The target was the calponin-homology (CH) domain of the Dictyostelium discoideum protein DDB_G0272472.

Target sequence: MKALDVLLQWLKDQTAGYEGVNIKDFTSSWYDGIAYLALVHRFKPSLIGDWKSFPKNDRVANYKLAFSLAEKHLGVTAFIDADDLAQLPSMERLSNITYLSEFFKVMK

Starting minibinder sequence: MSKKIKKKFKEVRKNMKNPEIGYLAIYFLKKYENYDPSFLEELREAYLESPEAALEFLRSHGYEFIAEELDPENIKELVEAIENILKLR

Backbone model:
């Protein structure tokens, strides 16, 4: 089994049950920024609060909040510029794998 | 990231075959530059032996996910990007 298959399955497992999140890849599934918020919530729900009522409709705001909370509270290095991401049609695969592997290291 | 480093980062990315490697360089710099700069030097030294040695260095230091996505050209670009950004400081 490839290491990335393990990472992808882990991401699916961690976000299972989160309304609005359906992880299928390392690119398009992350476009709206909601999946990052789900990972943060999975780690410590109080950082986000009630998932259903939390506003998630602004992708740039989702990126900025998730990256900030993950850096402060999980120690996940924030290296991707959220405003640059807003100008892309999807996440860059390598950048996202790098970022998500940090979650894997600190949450497993 | 300072305004000067942001400007150089844009210049470095512009000339890369794989612009995604630019963000990876920033990642390693942010993580190790002040905390464990010997990591960056060891990565460079491994690359100078061979691209394959650099990939094995990454795998042995907890970066197997990243190493799985890289090839010798990508690792060359990574090492060069790190060095180019460091020269600005």
């Amino acid at each position: 089994m490839k290491a990335l298959d393990v990472l992808l399955q882990w991401l699916k497992d961690q976000t299972a049950g989160y309304e609005g999140v359906n992880i299928k890849d390392f690119t398009s599934s992350w476009y709206d920024g909601i999946a990052y918020l789900a990972l943060v919530h999975r780690f410590k729900p109080s950082l986000i609060g009630d998932w259903k009522s939390f506003p998630k409709n602004d992708r740039v705001a989702n990126y900025k909040l998730a990256f900030s909370l993950a850096e402060k509270h999980l120690g996940v290095t924030a290296f991707i510029d959220a405003d640059d991401l807003a100008q892309l049609p999807s996440m860059e695969r390598l950048s996202n794998i790098t970022y998500l592997s940090e979650f894997f290291k600190v949450m497993k | 990231m300072s305004k000067k480093i942001k400007k150089k980062f844009k210049e470095v990315r512009k000339n890369m075959k794989n612009p995604e490697i630019g963000y990876l360089a920033i990642y390693f710099l942010k993580k190790y530059e002040n905390y464990d700069p010997s990591f960056l030097e060891e990565l460079r030294e491994a690359y100078l032996e061979s691209p394959e040695a650099a990939l094995e260095f990454l795998r042995s230091h907890g970066y197997e996910f990243i190493a799985e996505e890289l090839d010798p050209e990508n690792i060359k670009e990574l090492v060069e990007a790190i060095e180019n950004i460091l020269k600005l400081r």

All structures and outcomes described here are predictions from a structural model, plausible but untested by experiment.

Trial 1 made the substitution Y27M in binder helix 2, where Tyr27 lay against target Thr77, Phe79, Thr98 and Glu102 and hydrogen-bonded to that glutamate. The variant was predicted to bind worse, so the starting sequence remained the working design. Met27 kept target Phe79 and Thr98 and reached Ser95, but left Thr77 and Glu102. A narrow, flexible chain probably could not cover this patch as a flat ring did.

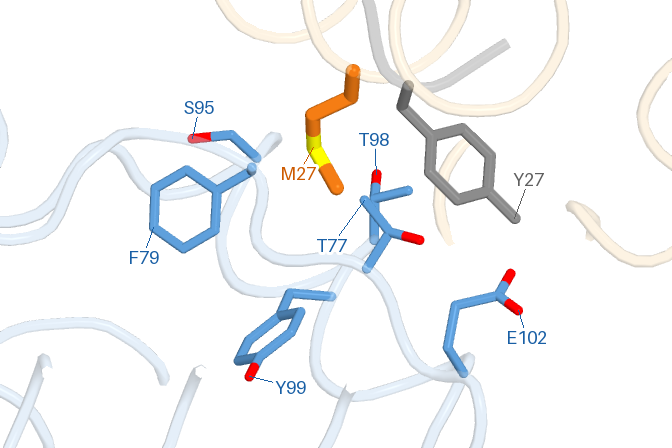
Y27M with target Thr77, Phe79, Thr98 and Glu102, showing the old side chain in gray, the new one in orange and target residues in blue. In every panel, a dashed line is a polar contact in that particular model; the text counts only contacts that most of the models share.

Trial 2 tested I26F, also in helix 2, where Ile26 only grazed target Phe79. This was predicted to bind better and became the working design. Phe26 rested against target Phe79, suggesting that the larger side chain closed a gap and buried more nonpolar surface. Elsewhere, binder Arg13 lost its salt bridge to target Glu92.

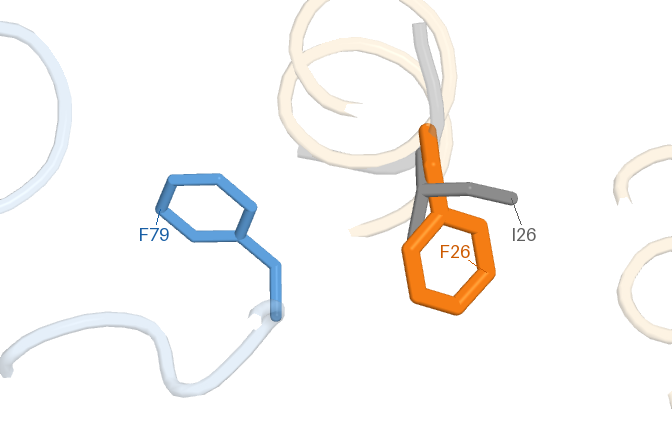
I26F beside target Phe79.

Trial 3 introduced R13E/E68M. Binder Arg13, in helix 1, had no stable partner by then, while Glu68 in helix 5 touched target Lys2, Ala3 and Leu4 and hydrogen-bonded to the backbone of Ala3 and Leu4. Predicted binding was far worse, and the pair was dropped. Glu13 made no lasting contact, and Met68 touched only target Ala3. A carboxylate suits the exposed backbone amides at the start of a helix, so losing it was a likely cost, although the charge reversal at position 13 may have contributed.

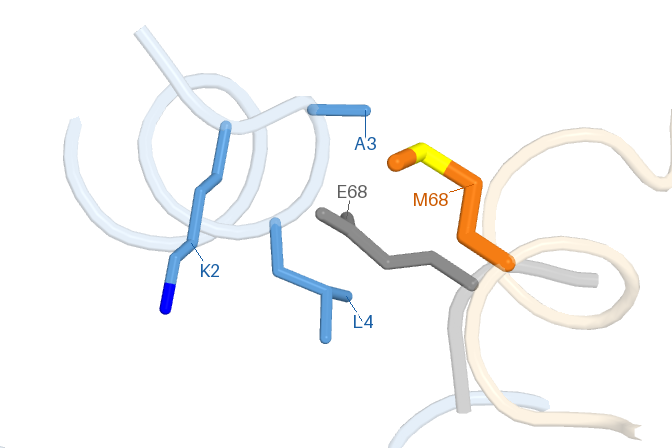
E68M with target Lys2, Ala3 and Leu4.

In trial 4, Y27K replaced the binder ring that spanned target Thr77, Phe79, Thr98 and Glu102. The lysine variant was predicted to bind far worse, and Tyr27 stayed. Lys27 touched only target Phe79 and formed no salt bridge with Glu102. It apparently gave up the ring's broad packing without gaining a charge partner in return.

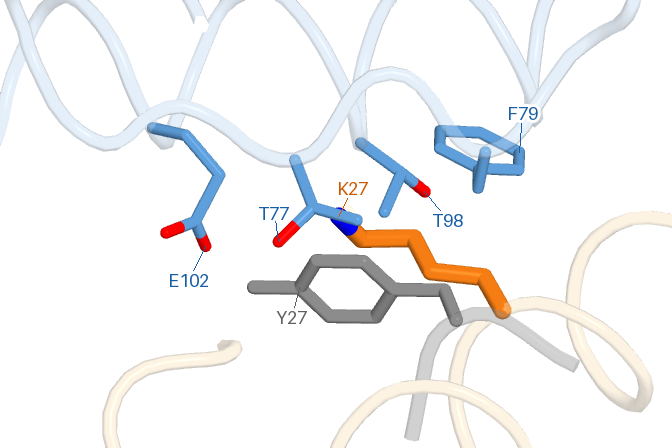
Y27K among target Thr77, Phe79, Thr98 and Glu102.

Trial 5 made F26A/Y63S. Binder Phe26 had leaned on target Phe79, and the binder loop residue Tyr63 had just brushed target Lys105. The result was predicted to bind far worse and was set aside. Neither Ala26 nor Ser63 kept a stable contact. Loss of packing on target Phe79 would fit trial 2, but the effects of removing the two rings were not separated.

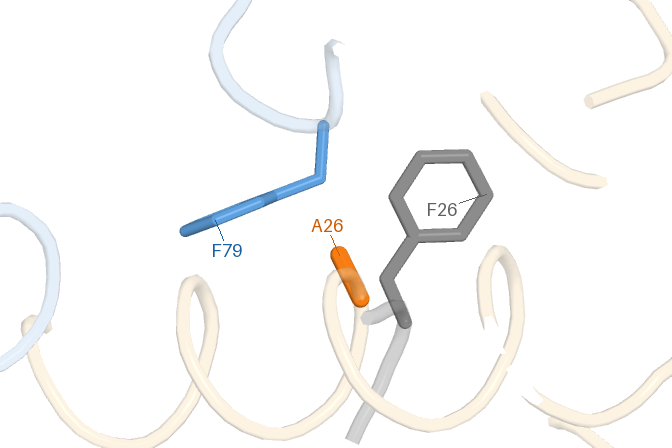
F26A next to target Phe79.

Trial 6 combined Y27F/I66V. Binder Tyr27 still donated its hydrogen bond to target Glu102, and Ile66 in helix 5 touched target Thr98. With binding predicted to be better, both substitutions joined Phe26 in the working design. Phe27 covered the same target residues as the tyrosine, without the hydrogen bond, and Val66 still met Thr98. The ring thus seemed to matter more than its hydroxyl, though the contacts neither explained the gain nor showed which substitution supplied it.

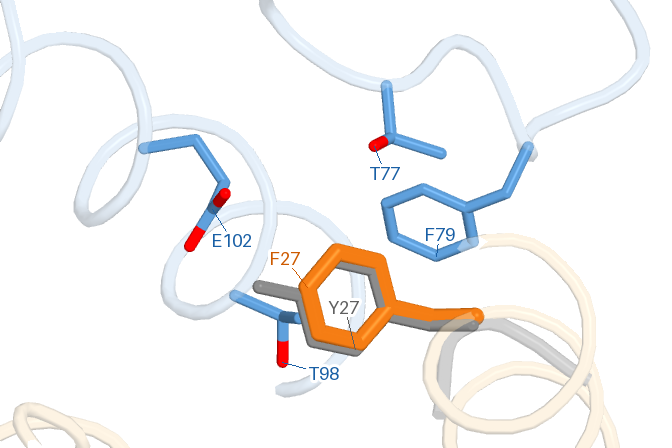
Y27F with target Thr77, Phe79, Thr98 and Glu102.

Trial 7 tested K10E/L24I/E64D. Binder Lys10 in helix 1 sat at the fringe of target Asp81 and Asp84, Leu24 in helix 2 touched target Thr98, and Glu64 in helix 5 skimmed target Ala3. The set was predicted to bind worse and was not kept. Glu10 had no stable contact, Ile24 added target Leu94, and Asp64 stayed peripheral, while binder Leu70 lost its hold on Leu94. Repulsion between Glu10 and the target aspartates, or altered packing around the branched isoleucine, could have been responsible.

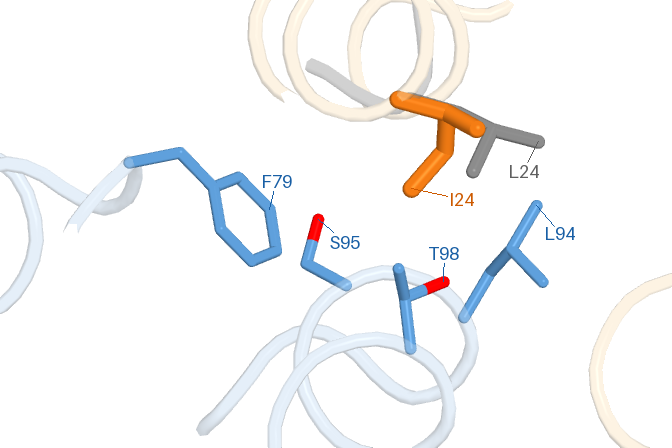
L24I with target Phe79, Leu94, Ser95 and Thr98.

Trial 8 made Y23R in helix 2, where Tyr23 lay on target Phe79 and Ile80 and hydrogen-bonded to Asp84. Predicted binding was essentially unchanged, and the working design kept its tyrosine. Arg23 left those partners for a salt bridge with target Glu92, apparently a roughly even trade.

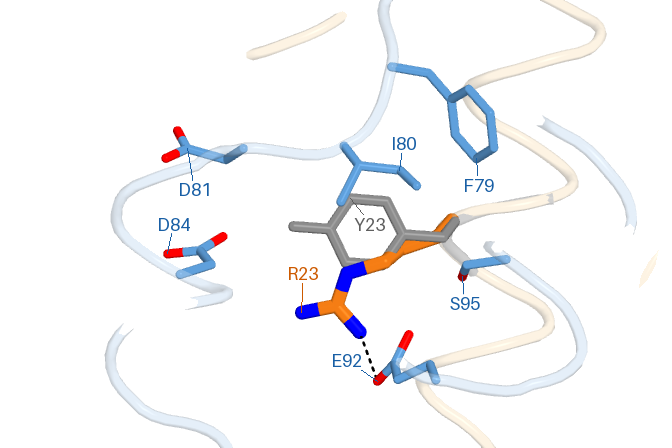
Y23R with target Phe79, Ile80, Asp84 and Glu92.

In trial 9, N74D altered a residue in binder helix 6 that had no persistent contact with the target. The variant was predicted to bind about as well as the working design and was not adopted. Asp74 also stayed clear of the target, which probably explained why the added charge mattered little.

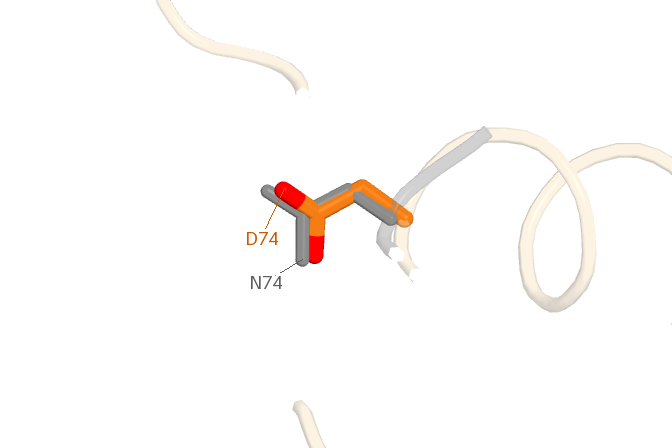
N74D, with no target residue near enough to be drawn.

Trial 10 paired F27M/E69M. Binder Phe27 covered target Thr77, Phe79, Thr98 and Glu102, while Glu69 in helix 5 touched target Leu4 and Ile97 and formed a salt bridge with Arg93. This design was predicted to bind far worse and was discarded. Met27 met target Phe79, Thr98 and Tyr99 but again missed Thr77 and Glu102. Met69 lay against target Leu4, Leu94 and Ile97 without the salt bridge. Trial 1 pointed to the missing ring as a likely cause, with the lost charge pair possibly adding to it.

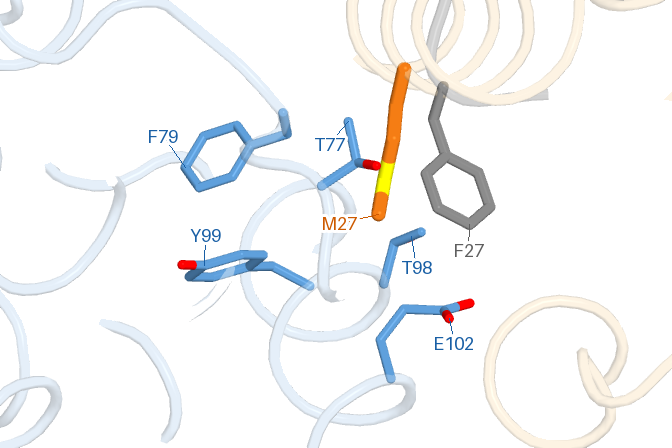
F27M with target Thr77, Phe79, Thr98, Tyr99 and Glu102.

Trial 11 placed Y23R/F26L/K30L along helix 2. Binder Tyr23 contacted target Phe79, Ile80 and Asp84, and Phe26 rested on Phe79. Binder Lys30 touched target Thr77, hydrogen-bonded to the Ala78 backbone and formed a salt bridge with target Glu71. The combination was predicted to bind better, and all three substitutions were carried forward.

Unlike in trial 8, Arg23 kept the packing on target Phe79 and Ile80 while bridging to both Asp84 and Glu92. Leu26 stayed on target Phe79, and Leu30 covered Thr77 and Phe79. The leucines may have enclosed the target ring while leaving the arginine room to reach both acids, although neither was tested alone.

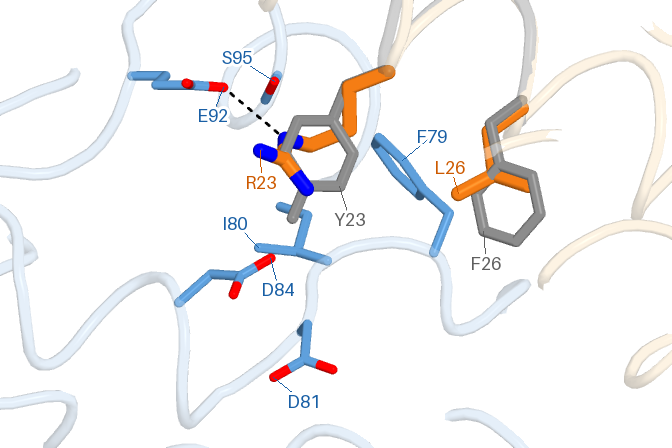
Y23R/F26L with target Phe79, Ile80, Asp84 and Glu92.

Trial 12 tested E20A/Y63F/E69A. Binder Glu20 in helix 2 touched target Glu92 and Leu94 and hydrogen-bonded to the Leu94 backbone. Binder Tyr63 now hydrogen-bonded to target Lys105, and Glu69 contacted target Leu4, Arg93 and Ile97. Binding was predicted to be much the same, so the working design stood. Ala20 kept its neighbours without the hydrogen bond, Phe63 only grazed the target, and Ala69 retained just Ile97. The lost polar interactions, including the salt bridge to target Arg93, seemed either dispensable or offset by a new hydrogen bond from binder Arg23 to target Ser95.

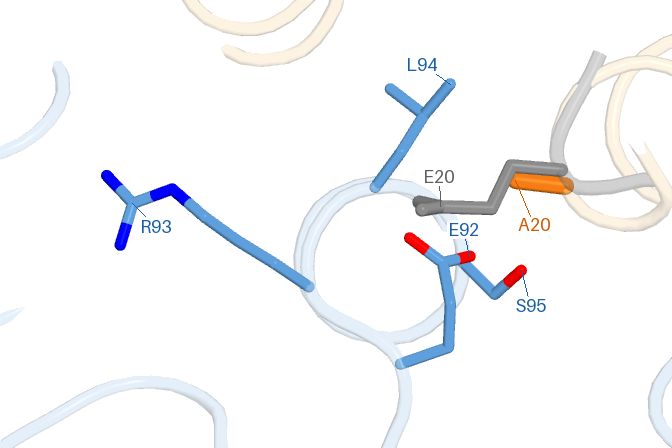
E20A near target Glu92, Arg93, Leu94 and Ser95.

Trial 13 made F27M/G62E. Binder Phe27 sat on target Thr77, Phe79, Thr98 and Glu102, and the backbone of Gly62, in a binder loop, hydrogen-bonded to target Lys105. The prediction was for far worse binding, and neither substitution was retained. Glu62 preserved the backbone bond, whereas Met27 held only target Phe79 and Thr98. The missing ring was again a likely cause, though replacing a loop glycine may have added strain.

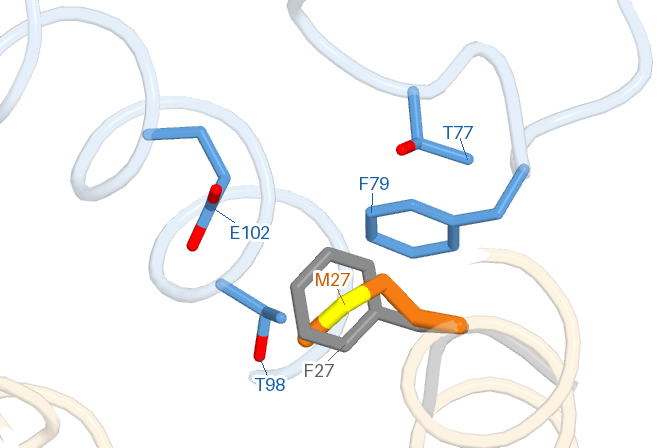
F27M against target Thr77, Phe79, Thr98 and Glu102.

Trial 14 introduced E20D/L30Y/K31E, all in helix 2. Binder Glu20 lay by target Glu92 and Leu94, Leu30 touched target Thr77 and Phe79, and Lys31 formed a salt bridge with target Glu102 while sitting near Lys105. The variant was predicted to bind worse and was left behind. Asp20 added hydrogen bonds to target Ser95 but sat near the like charge of Glu92, and Tyr30 kept the leucine's partners. Glu31 hydrogen-bonded to target Thr77 but lay close to Glu102. Repulsion between acids plausibly outweighed the new bonds.

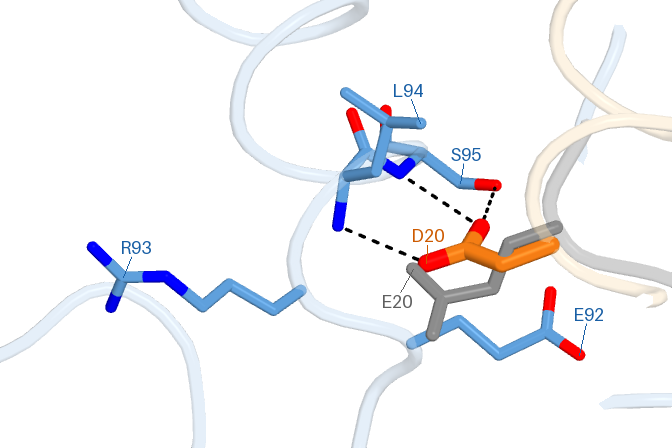
E20D with target Glu92, Arg93, Leu94 and Ser95.

In trial 15, E20A/I21V changed binder Glu20, which hydrogen-bonded to the backbone of target Leu94, and its neighbour Ile21, which scarcely reached that leucine. Predicted binding hardly moved, and the working design was left as it was. Ala20 still touched target Glu92 and Leu94, and Val21 remained marginal. As in trial 12, binder Arg23 gained a hydrogen bond to target Ser95, and the glutamate at position 20 appeared unnecessary.

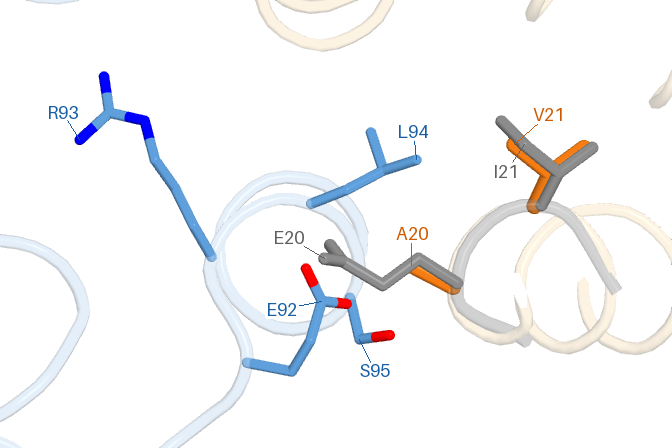
E20A/I21V beside target Glu92, Arg93, Leu94 and Ser95.

Trial 16 combined E20D/L24F/F27I. Binder Glu20 touched target Glu92 and Leu94, Leu24 met target Thr98, and Phe27 spanned target Thr77, Phe79, Thr98 and Glu102. Predicted to bind far worse, this design was dropped. Asp20 behaved as in trial 14, and Phe24 added target Leu94. Ile27 gained target Ser95 but lost Thr77 and Glu102, while binder Arg23 came off target Phe79. The result fitted the other nonaromatic replacements at position 27, though the accompanying substitutions could have shared the cost.

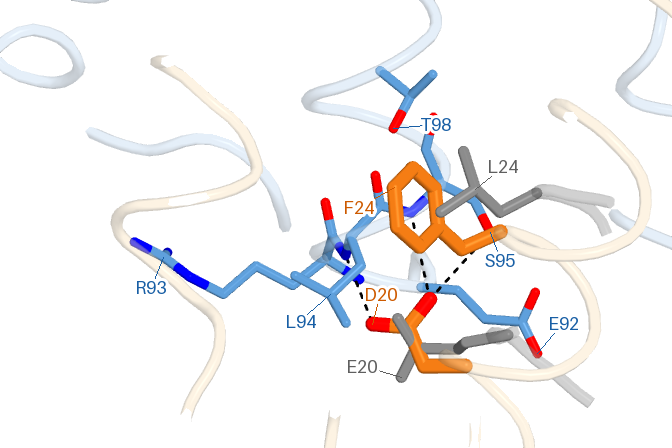
E20D/L24F with target Glu92, Leu94, Ser95 and Thr98.

Trial 17 made R23Y/L30K/V66I, restoring three starting residues. Binder Arg23 had bridged target Asp84 and Glu92, Leu30 had touched target Thr77 and Phe79, and Val66 had met target Thr98. The reversion was predicted to bind worse and was not kept. Tyr23 retained the packing on target Phe79 and Ile80 but exchanged the salt bridges for a hydrogen bond to Asp84. Lys30 regained target Glu71 and Ala78 while leaving Phe79, and Ile66 stayed on target Thr98. Since Leu26 was still present, the result suggested that Arg23, Leu30 or Val66 contributed to the working design's advantage.

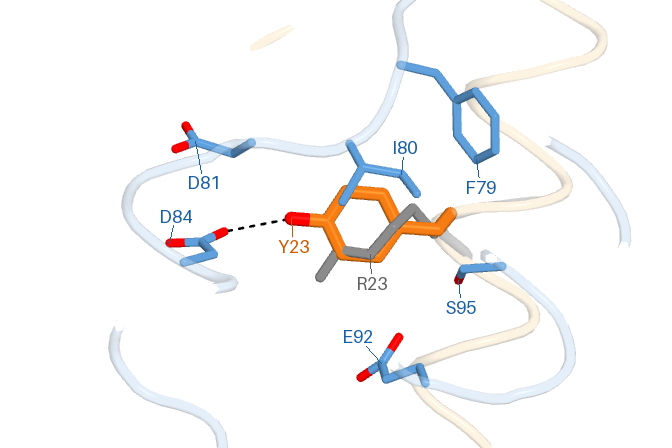
R23Y with target Phe79, Ile80, Asp84 and Glu92.

The best design overall came from trial 11. It differed from the start by Y23R/I26L/Y27F/K30L/I66V and was predicted to bind far better, with a confidently modelled interface.

Final sequence: MSKKIKKKFKEVRKNMKNPEIGRLALFFLLKYENYDPSFLEELREAYLESPEAALEFLRSHGYEFVAEELDPENIKELVEAIENILKLR

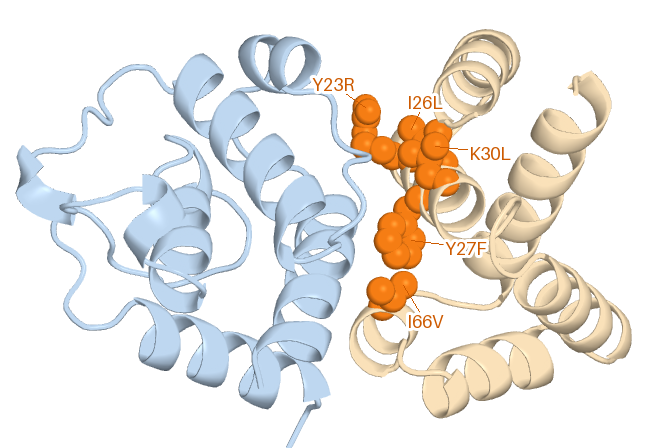
The whole final complex, with the target pale blue, the binder pale orange and side chains that differ from the start shown as orange spheres.

Taken together, the predictions favored a nonpolar face on binder helix 2 built around target Phe79. Binder position 27 called for an aromatic ring reaching from target Thr77 to Glu102, since every variant with methionine, lysine or isoleucine there was predicted to bind worse. Position 26 suited phenylalanine, or leucine when accompanied by Leu30 and Arg23. Arginine at 23 was neutral alone, but in that company it paired with target Asp84 and Glu92.

The favored design also kept binder Lys31 opposite target Glu102, Leu24 and Val66 on target Thr98, and Glu68 at the backbone of target Ala3 and Leu4. Binder Phe65 sat among target Ala3, Leu4, Leu7, Ser101 and Phe104, but was never varied. Binder positions 20 and 69 tolerated alanine. The predictions argued most clearly against losing the ring at 27 and, on the weaker evidence of combined substitutions, against shrinking position 26 to alanine, removing the carboxylate at 68, or turning the binder's basic residues acidic near the target's own acids.